The target is a cyclophilin TM1367-like domain-containing protein.

Target sequence: MKLRIKSDSLRIRVGRSELERFLREGRIEDTIHFGAAPEARLTYALEASPVEAAQTQVRYSPQEVAVVLTPGQIRQWNQKEEVGVYTQVPLAPGSALEVVVEKDFACLDRDDEDNKDTFANPHTTACQAG

Starting nanobody, numbered sequentially along its chain: QVQLQESGGGLVQPGGSLRLSCAASGDNFRGYAMGWYRQAPGHQRELVAVKTGVGYIDYTESVKGRFTISRDNARKMVYLQMNSLKPEDTAVYYCNAIDLKELYTGSEDYNYWGQGTQVTVSS

Here is the predicted structure of the unmutated complex.
Amino acid sequence: MKLRIKSDSLRIRVGRSELERFLREGRIEDTIHFGAAPEARLTYALEASPVEAAQTQVRYSPQEVAVVLTPGQIRQWNQKEEVGVYTQVPLAPGSALEVVVEKDFACLDRDDEDNKDTFANPHTTACQAG
Amino acid sequence: QVQLQESGGGLVQPGGSLRLSCAASGDNFRGYAMGWYRQAPGHQRELVAVKTGVGYIDYTESVKGRFTISRDNARKMVYLQMNSLKPEDTAVYYCNAIDLKELYTGSEDYNYWGQGTQVTVSS
């Protein structure tokens, strides 16, 4: 699972096997370690709410960032032709965190290992970074 | 499919405690969101608590800090520990199972209910 942060913008990209696990279990996660100390880490996760009335949110703690999707968003995103979920989380009046959750599409200028768990690219142009 | 059997309901005084249990049968218990709903006479059935196999937890506001949902995936059990019970908690409590894969793929057959157990809180 890939995470990109740029200012108040958060993007997650999900491979084919990761999406299958997400739909089955309701959570996928990865952890980066910055050192030997137990607290020197960040877990980044995609999580599914089992409740239709739930709101899209980003859950934060010192060692975790989790994007929580609604059942409706997940059903729509799981459709074959859908690229991703594009939403915002309010921060302050007039300010929002941009949240993007996308399928990781195959890229013609990547090697075969980087494309191993990707989706078929719906565009004929070059791949996007990230 | 999953079948659900509740137990542990009863009569209790205000401020008392009860523990509800739900036994689930069927495969893939970890793939279900397990929950408790309640229905008082003349009211709609409402969510009380929900817990997934991967640790998602939520509670309705009126029970936060008093009720605790837990689950035992190995025994296929879900529990509701109810502390500091109030007369307003009087209801039939239902065990619920949501097949997460079916919910997220848009299937109609994702939602399963037990028969209910009565909880009565009165002096």

Every structure and outcome here reflects a computer prediction of the interface, not a laboratory measurement.

## Val54 to phenylalanine

Problem: What does V54F, an aromatic substitution in CDR2, do to the starting design?

Solution: The mutant is level by the score, so the start remains the incumbent. Val54 rests against the target's Glu25 and Arg27, while the larger phenylalanine meets only Glu25, at no apparent cost.

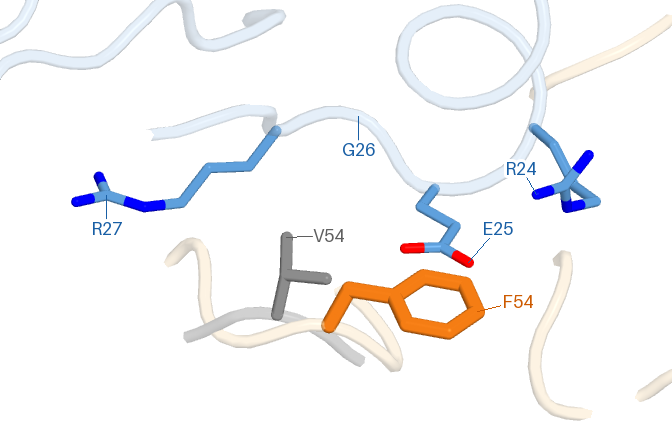
V54F near the target's Glu25 and Arg27, with the old side chain gray, the new one orange and target residues blue. In every panel, a dashed line is a polar contact in that particular model; the description keeps to bonds found in a majority of the models.

## Lys101 to tyrosine

Problem: How does K101Y, trading a charge for a ring in CDR3, fare?

Solution: It is predicted to boost binding and becomes the incumbent. Lysine only grazes the target's Leu23, whereas tyrosine lies against both Leu23 and Arg24. A flat ring probably covers this helix better, and it also removes a positive charge near the arginine.

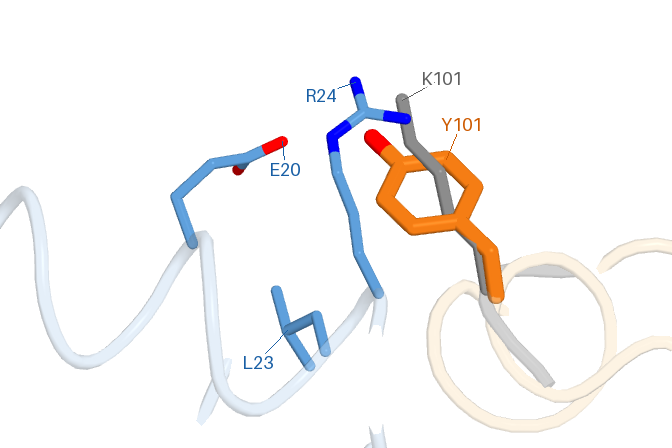
K101Y beside the target's Glu20, Leu23 and Arg24.

## Val54 to glutamate

Problem: What happens when V54E puts an acid in CDR2?

Solution: Predicted binding is about the same, and the incumbent stays. Glutamate keeps valine's contacts with the target's Glu25 and Arg27 but brings a like charge close to Glu25, and the binder's Leu100 loses the target's Pro50. Position 54 appears tolerant.

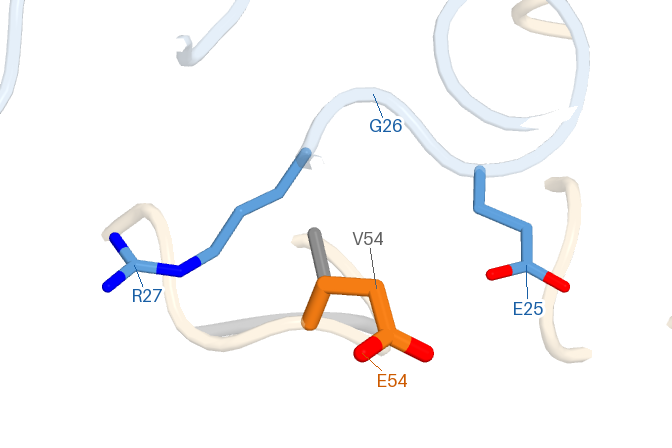
V54E beside the target's Glu25, Gly26 and Arg27.

## Thr52 to arginine

Problem: How does the long, basic side chain of T52R suit CDR2?

Solution: The mutant is a poorer predicted binder and is dropped. Arginine forms a salt bridge with the target's Glu47, touches Gly26 and hydrogen-bonds to the backbone of Glu25 and Gly26, but gives up threonine's contact with Pro50. Polar bonds must compete with water, so they may not repay the lost packing.

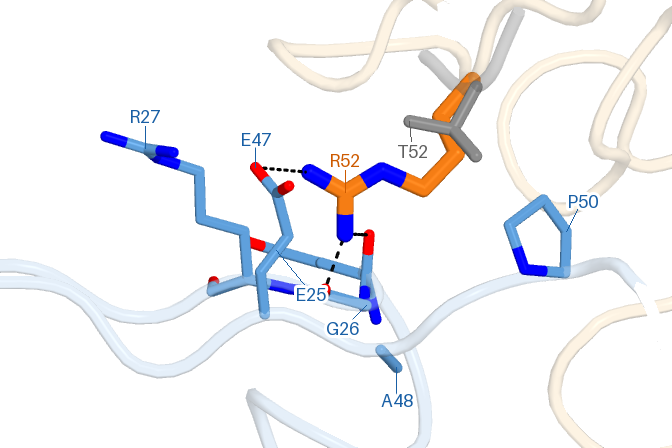
T52R among the target's Glu25, Gly26, Glu47 and Pro50.

## Leu103 to aspartate

Problem: What follows from L103D in CDR3?

Solution: It is predicted to diminish binding sharply and is discarded. Leu103 touches the target's Pro50 and Pro71, and its backbone hydrogen-bonds to Arg75. The mutant cannot be placed reliably on the target, plausibly because a short, charged side chain is ill suited to two nonpolar proline rings.

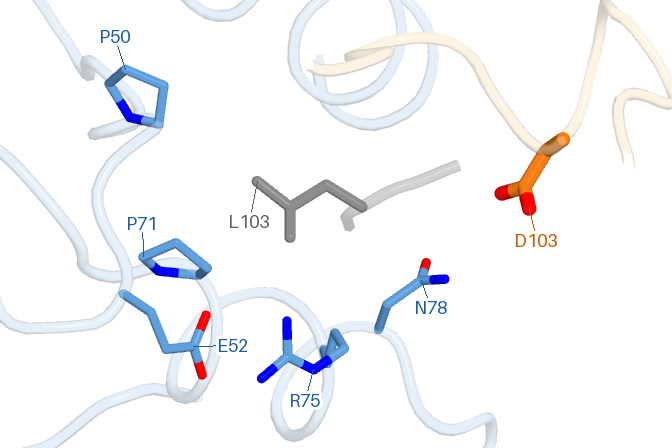
L103D laid onto the earlier design's pose, near the target's Pro50, Pro71 and Arg75.

## Val50 to leucine

Problem: What is the effect of V50L, which adds one carbon in CDR2?

Solution: By the score, the mutant is inferior, so valine stays. Both side chains touch the target's Pro50, leaving the contacts no help in explaining the difference. Valine's compact shape may simply fit better.

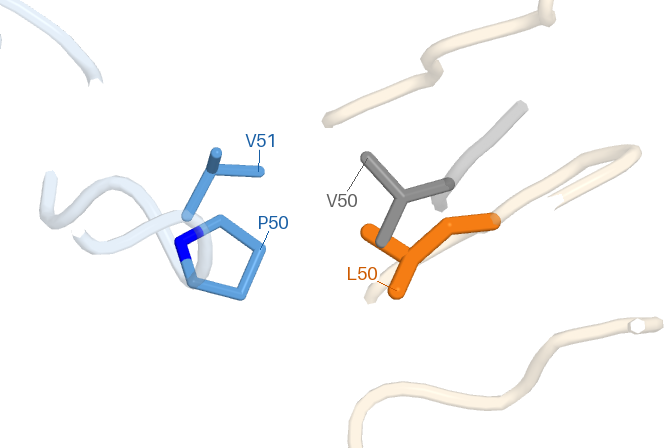
V50L beside the target's Pro50 and Val51.

## Gly31 to arginine

Problem: How does G31R, adding a basic side chain to CDR1, compare?

Solution: It is a poorer predicted binder and is set aside. Glycine makes no consistent target contact, and arginine merely brushes the target's Arg24. It gains little surface while probably bringing two positive charges together.

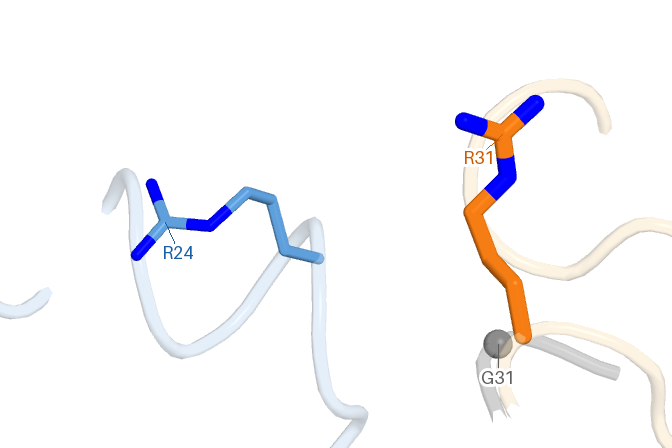
G31R near the target's Arg24.

## Tyr101 to isoleucine

Problem: What changes when Y101I makes this CDR3 residue aliphatic?

Solution: The substitution is predicted to diminish binding, and tyrosine is retained. Isoleucine still meets the target's Arg24 but loses Leu23, suggesting that this position needs reach as well as a nonpolar surface.

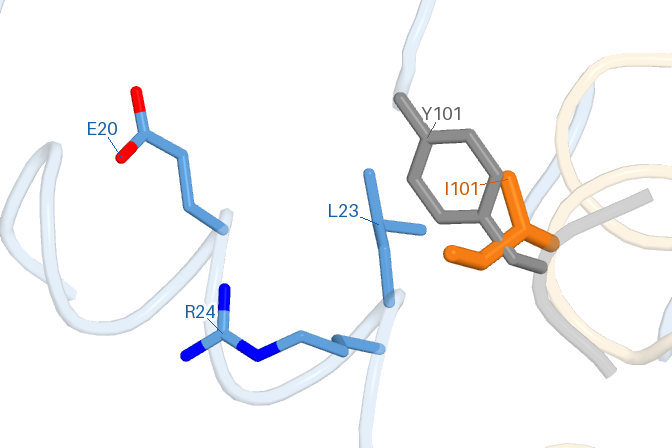
Y101I beside the target's Glu20, Leu23 and Arg24.

## Gly31 to tyrosine

Problem: What does G31Y, placing a ring in CDR1, do?

Solution: The mutant is superior by the score, and the incumbent now carries K101Y+G31Y. Where glycine had no lasting contact, tyrosine settles against the target's Arg24 and Glu25. An uncharged ring can presumably cover the carbon stems of both without the repulsion that arginine risks.

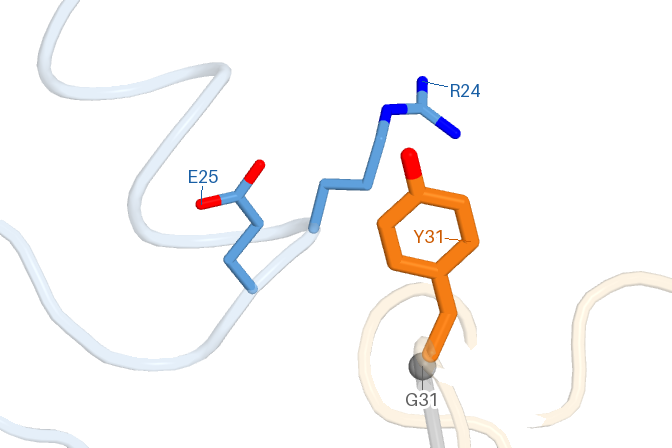
G31Y beside the target's Arg24 and Glu25.

## Ala33 to phenylalanine

Problem: How does CDR1 respond to A33F?

Solution: This is a far poorer predicted binder, so alanine stays. Its methyl group sits against the target's Pro50, and with phenylalanine the prediction finds no dependable binding position. The ring probably takes up space that the proline needs.

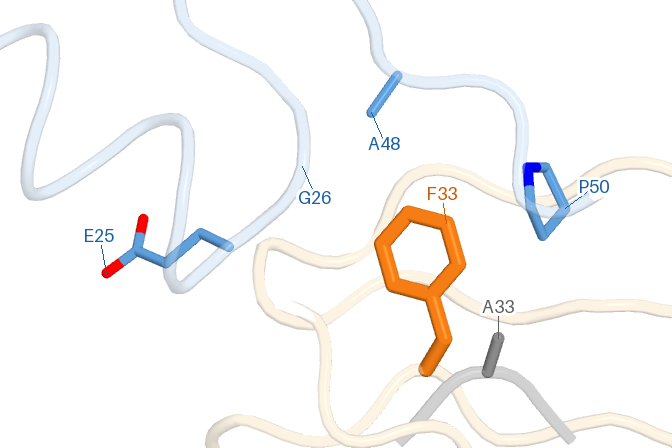
A33F near the target's Glu25, Gly26, Ala48 and Pro50.

## Val50 to phenylalanine

Problem: What comes of the aromatic substitution V50F in CDR2?

Solution: The mutant is much inferior by the score and is dropped. Phenylalanine keeps the target's Pro50 and adds Val51, but the binder's framework Leu47 loses Val51. The binder's Tyr56 also loses its contact with the target's Pro50 and its hydrogen bond to Ser49. The added bulk seems to disrupt its neighbors.

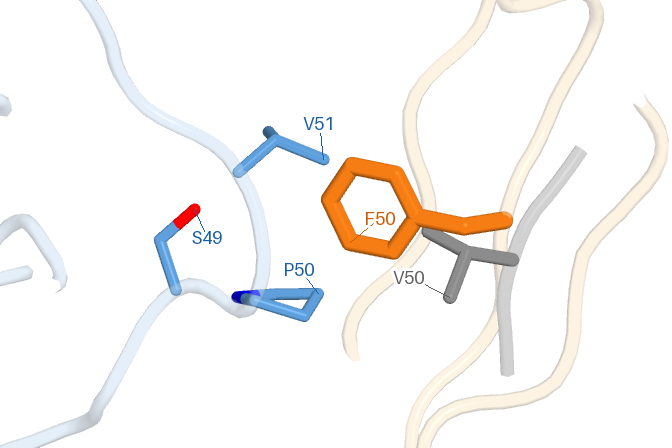
V50F beside the target's Ser49, Pro50 and Val51.

## Val50 to tyrosine

Problem: And V50Y, whose ring bears a hydroxyl?

Solution: It is predicted to diminish binding, and the incumbent stands. Tyrosine keeps the target's Pro50, but the binder's Thr52 loses that proline, and its Tyr56 loses both packing and hydrogen bonding with the target's Ser49. The binder's Arg30 gains a salt bridge to the target's Glu25, and its Tyr104 a hydrogen bond to the target's Ala48 backbone. All three larger residues fall short of valine, suggesting limited room.

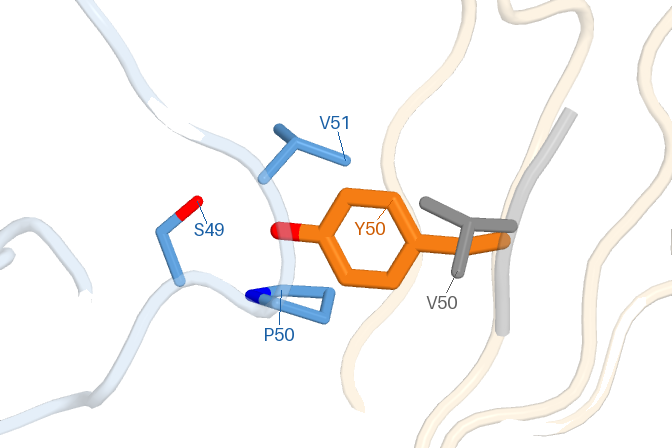
V50Y beside the target's Ser49, Pro50 and Val51.

## Tyr101 to valine

Problem: How does the small, branched side chain of Y101V fare in CDR3?

Solution: The mutant is a much poorer predicted binder, so tyrosine remains. Like isoleucine, valine touches the target's Arg24 and misses Leu23. This again argues for spanning both, though these contacts do not explain the steeper drop.

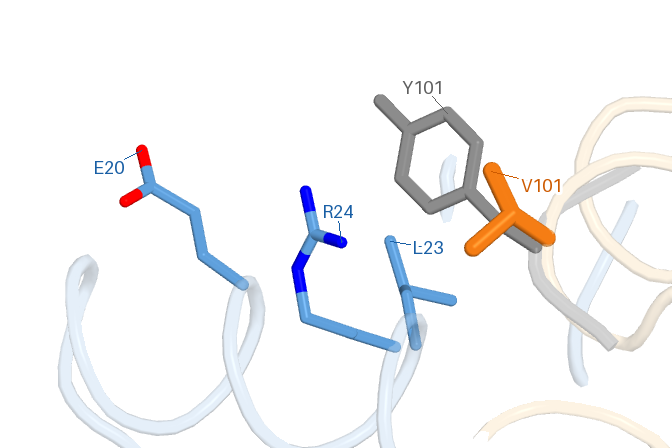
Y101V beside the target's Glu20, Leu23 and Arg24.

## Thr105 to aspartate

Problem: What does an acid do in CDR3 when introduced by T105D?

Solution: The mutant is inferior by the score and is not kept. Threonine lightly touches the target's Leu23, Arg75 and Asn78, while aspartate only skims Asn78. Those faint contacts may matter, or the charge may be awkward here.

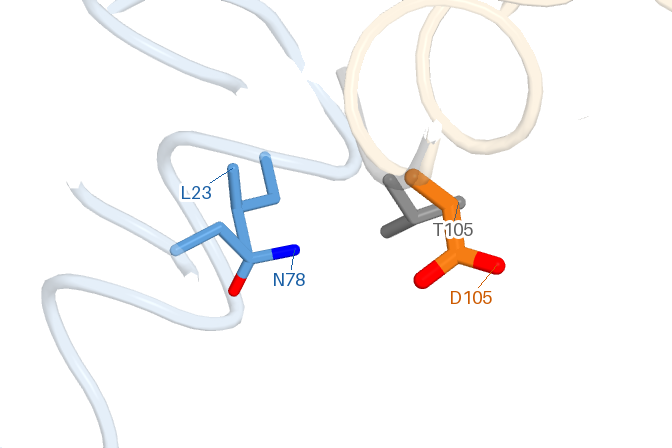
T105D near the target's Leu23 and Asn78.

## Tyr31 to phenylalanine

Problem: What happens when Y31F removes the hydroxyl from this CDR1 ring?

Solution: Predicted binding is essentially unchanged, and the incumbent keeps tyrosine. Phenylalanine meets the same target residues, Arg24 and Glu25, so the ring itself appears to supply the benefit.

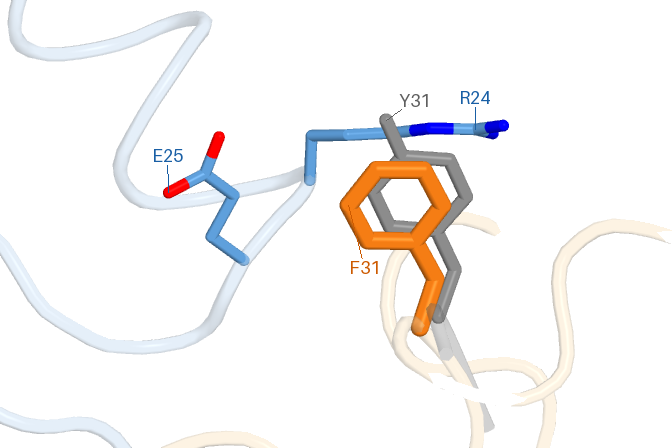
Y31F beside the target's Arg24 and Glu25.

## Tyr104 to leucine

Problem: How does Y104L, exchanging a CDR3 ring for an aliphatic chain, compare?

Solution: The mutant is a better predicted binder and becomes the incumbent. Leucine keeps tyrosine's contacts with the target's Leu23, Ala48, Pro71 and Ile74 but loses the hydrogen bond to the Ser49 backbone. Meanwhile, the binder's Tyr56 gains contact with the target's Val68. Leucine probably fits the nonpolar pocket more comfortably, outweighing the lost bond.

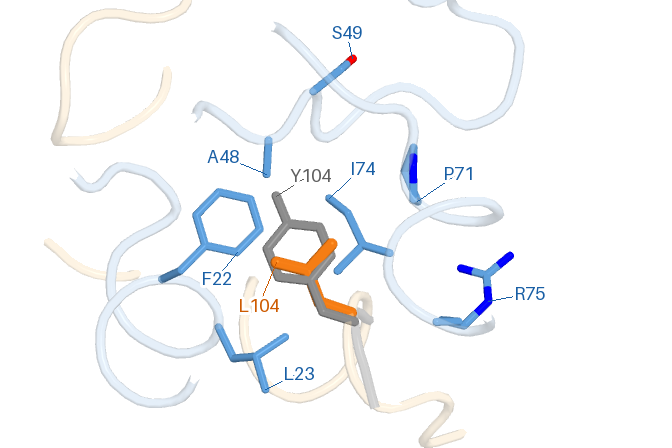
Y104L among the target's Leu23, Ala48, Ser49, Pro71 and Ile74.

## Gly55 to histidine

Problem: What does G55H do in CDR2?

Solution: It ties roughly with the incumbent by the score and is not adopted. Glycine has no regular target contact. Histidine touches and hydrogen-bonds to the target's Arg27, and its backbone bonds to Glu47. However, the binder's Leu47 loses the target's Val51, which may offset those gains.

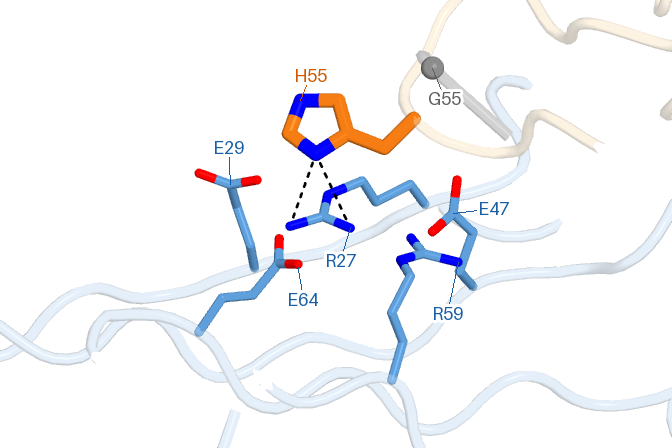
G55H near the target's Arg27 and Glu47.

## What this target wants

The best design overall carries G31Y+K101Y+Y104L. It is a far better predicted binder than the start, and its interface is modelled with confidence.

Final sequence: QVQLQESGGGLVQPGGSLRLSCAASGDNFRYYAMGWYRQAPGHQRELVAVKTGVGYIDYTESVKGRFTISRDNARKMVYLQMNSLKPEDTAVYYCNAIDLYELLTGSEDYNYWGQGTQVTVSS

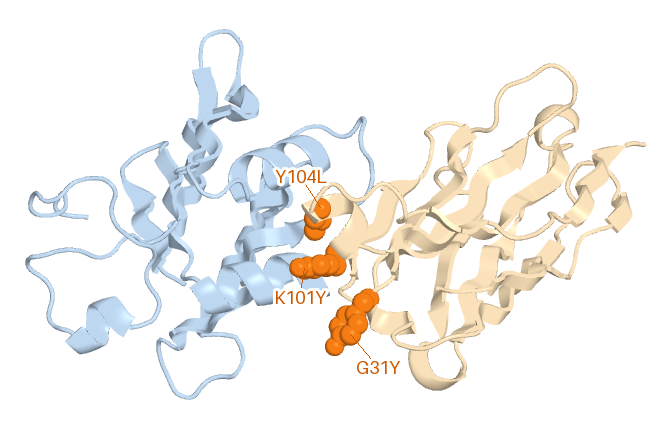
The final complex, with the target pale blue, the binder pale orange and side chains that differ from the start as orange spheres.

The predictions favor a close fit around the target's Pro50, supplied by the binder's Ala33, Val50, Thr52, Tyr56, Leu100 and Leu103. Positions 33, 50 and 52 do best with their compact residues, and 103 prefers nonpolar leucine to an acid. The binder's Tyr56 also hydrogen-bonds to the target's Ser49, a bond lost with either ring at position 50.

Along the target's helix from Leu23 to Glu25, the predictions favor aromatic rings: tyrosine at binder position 101, and tyrosine or phenylalanine at 31. In the pocket formed by the target's Leu23, Ala48, Pro71 and Ile74, they prefer leucine to tyrosine at binder position 104. Binder positions 54 and 55 tolerate the substitutions tried without gain.

They disfavor extra bulk around the target's Pro50 and, in the binder, shorter aliphatic residues at 101, arginine at 31 or 52, and aspartate at 103 or 105. Well-fitted packing appears to count for more here than added hydrogen bonds or salt bridges.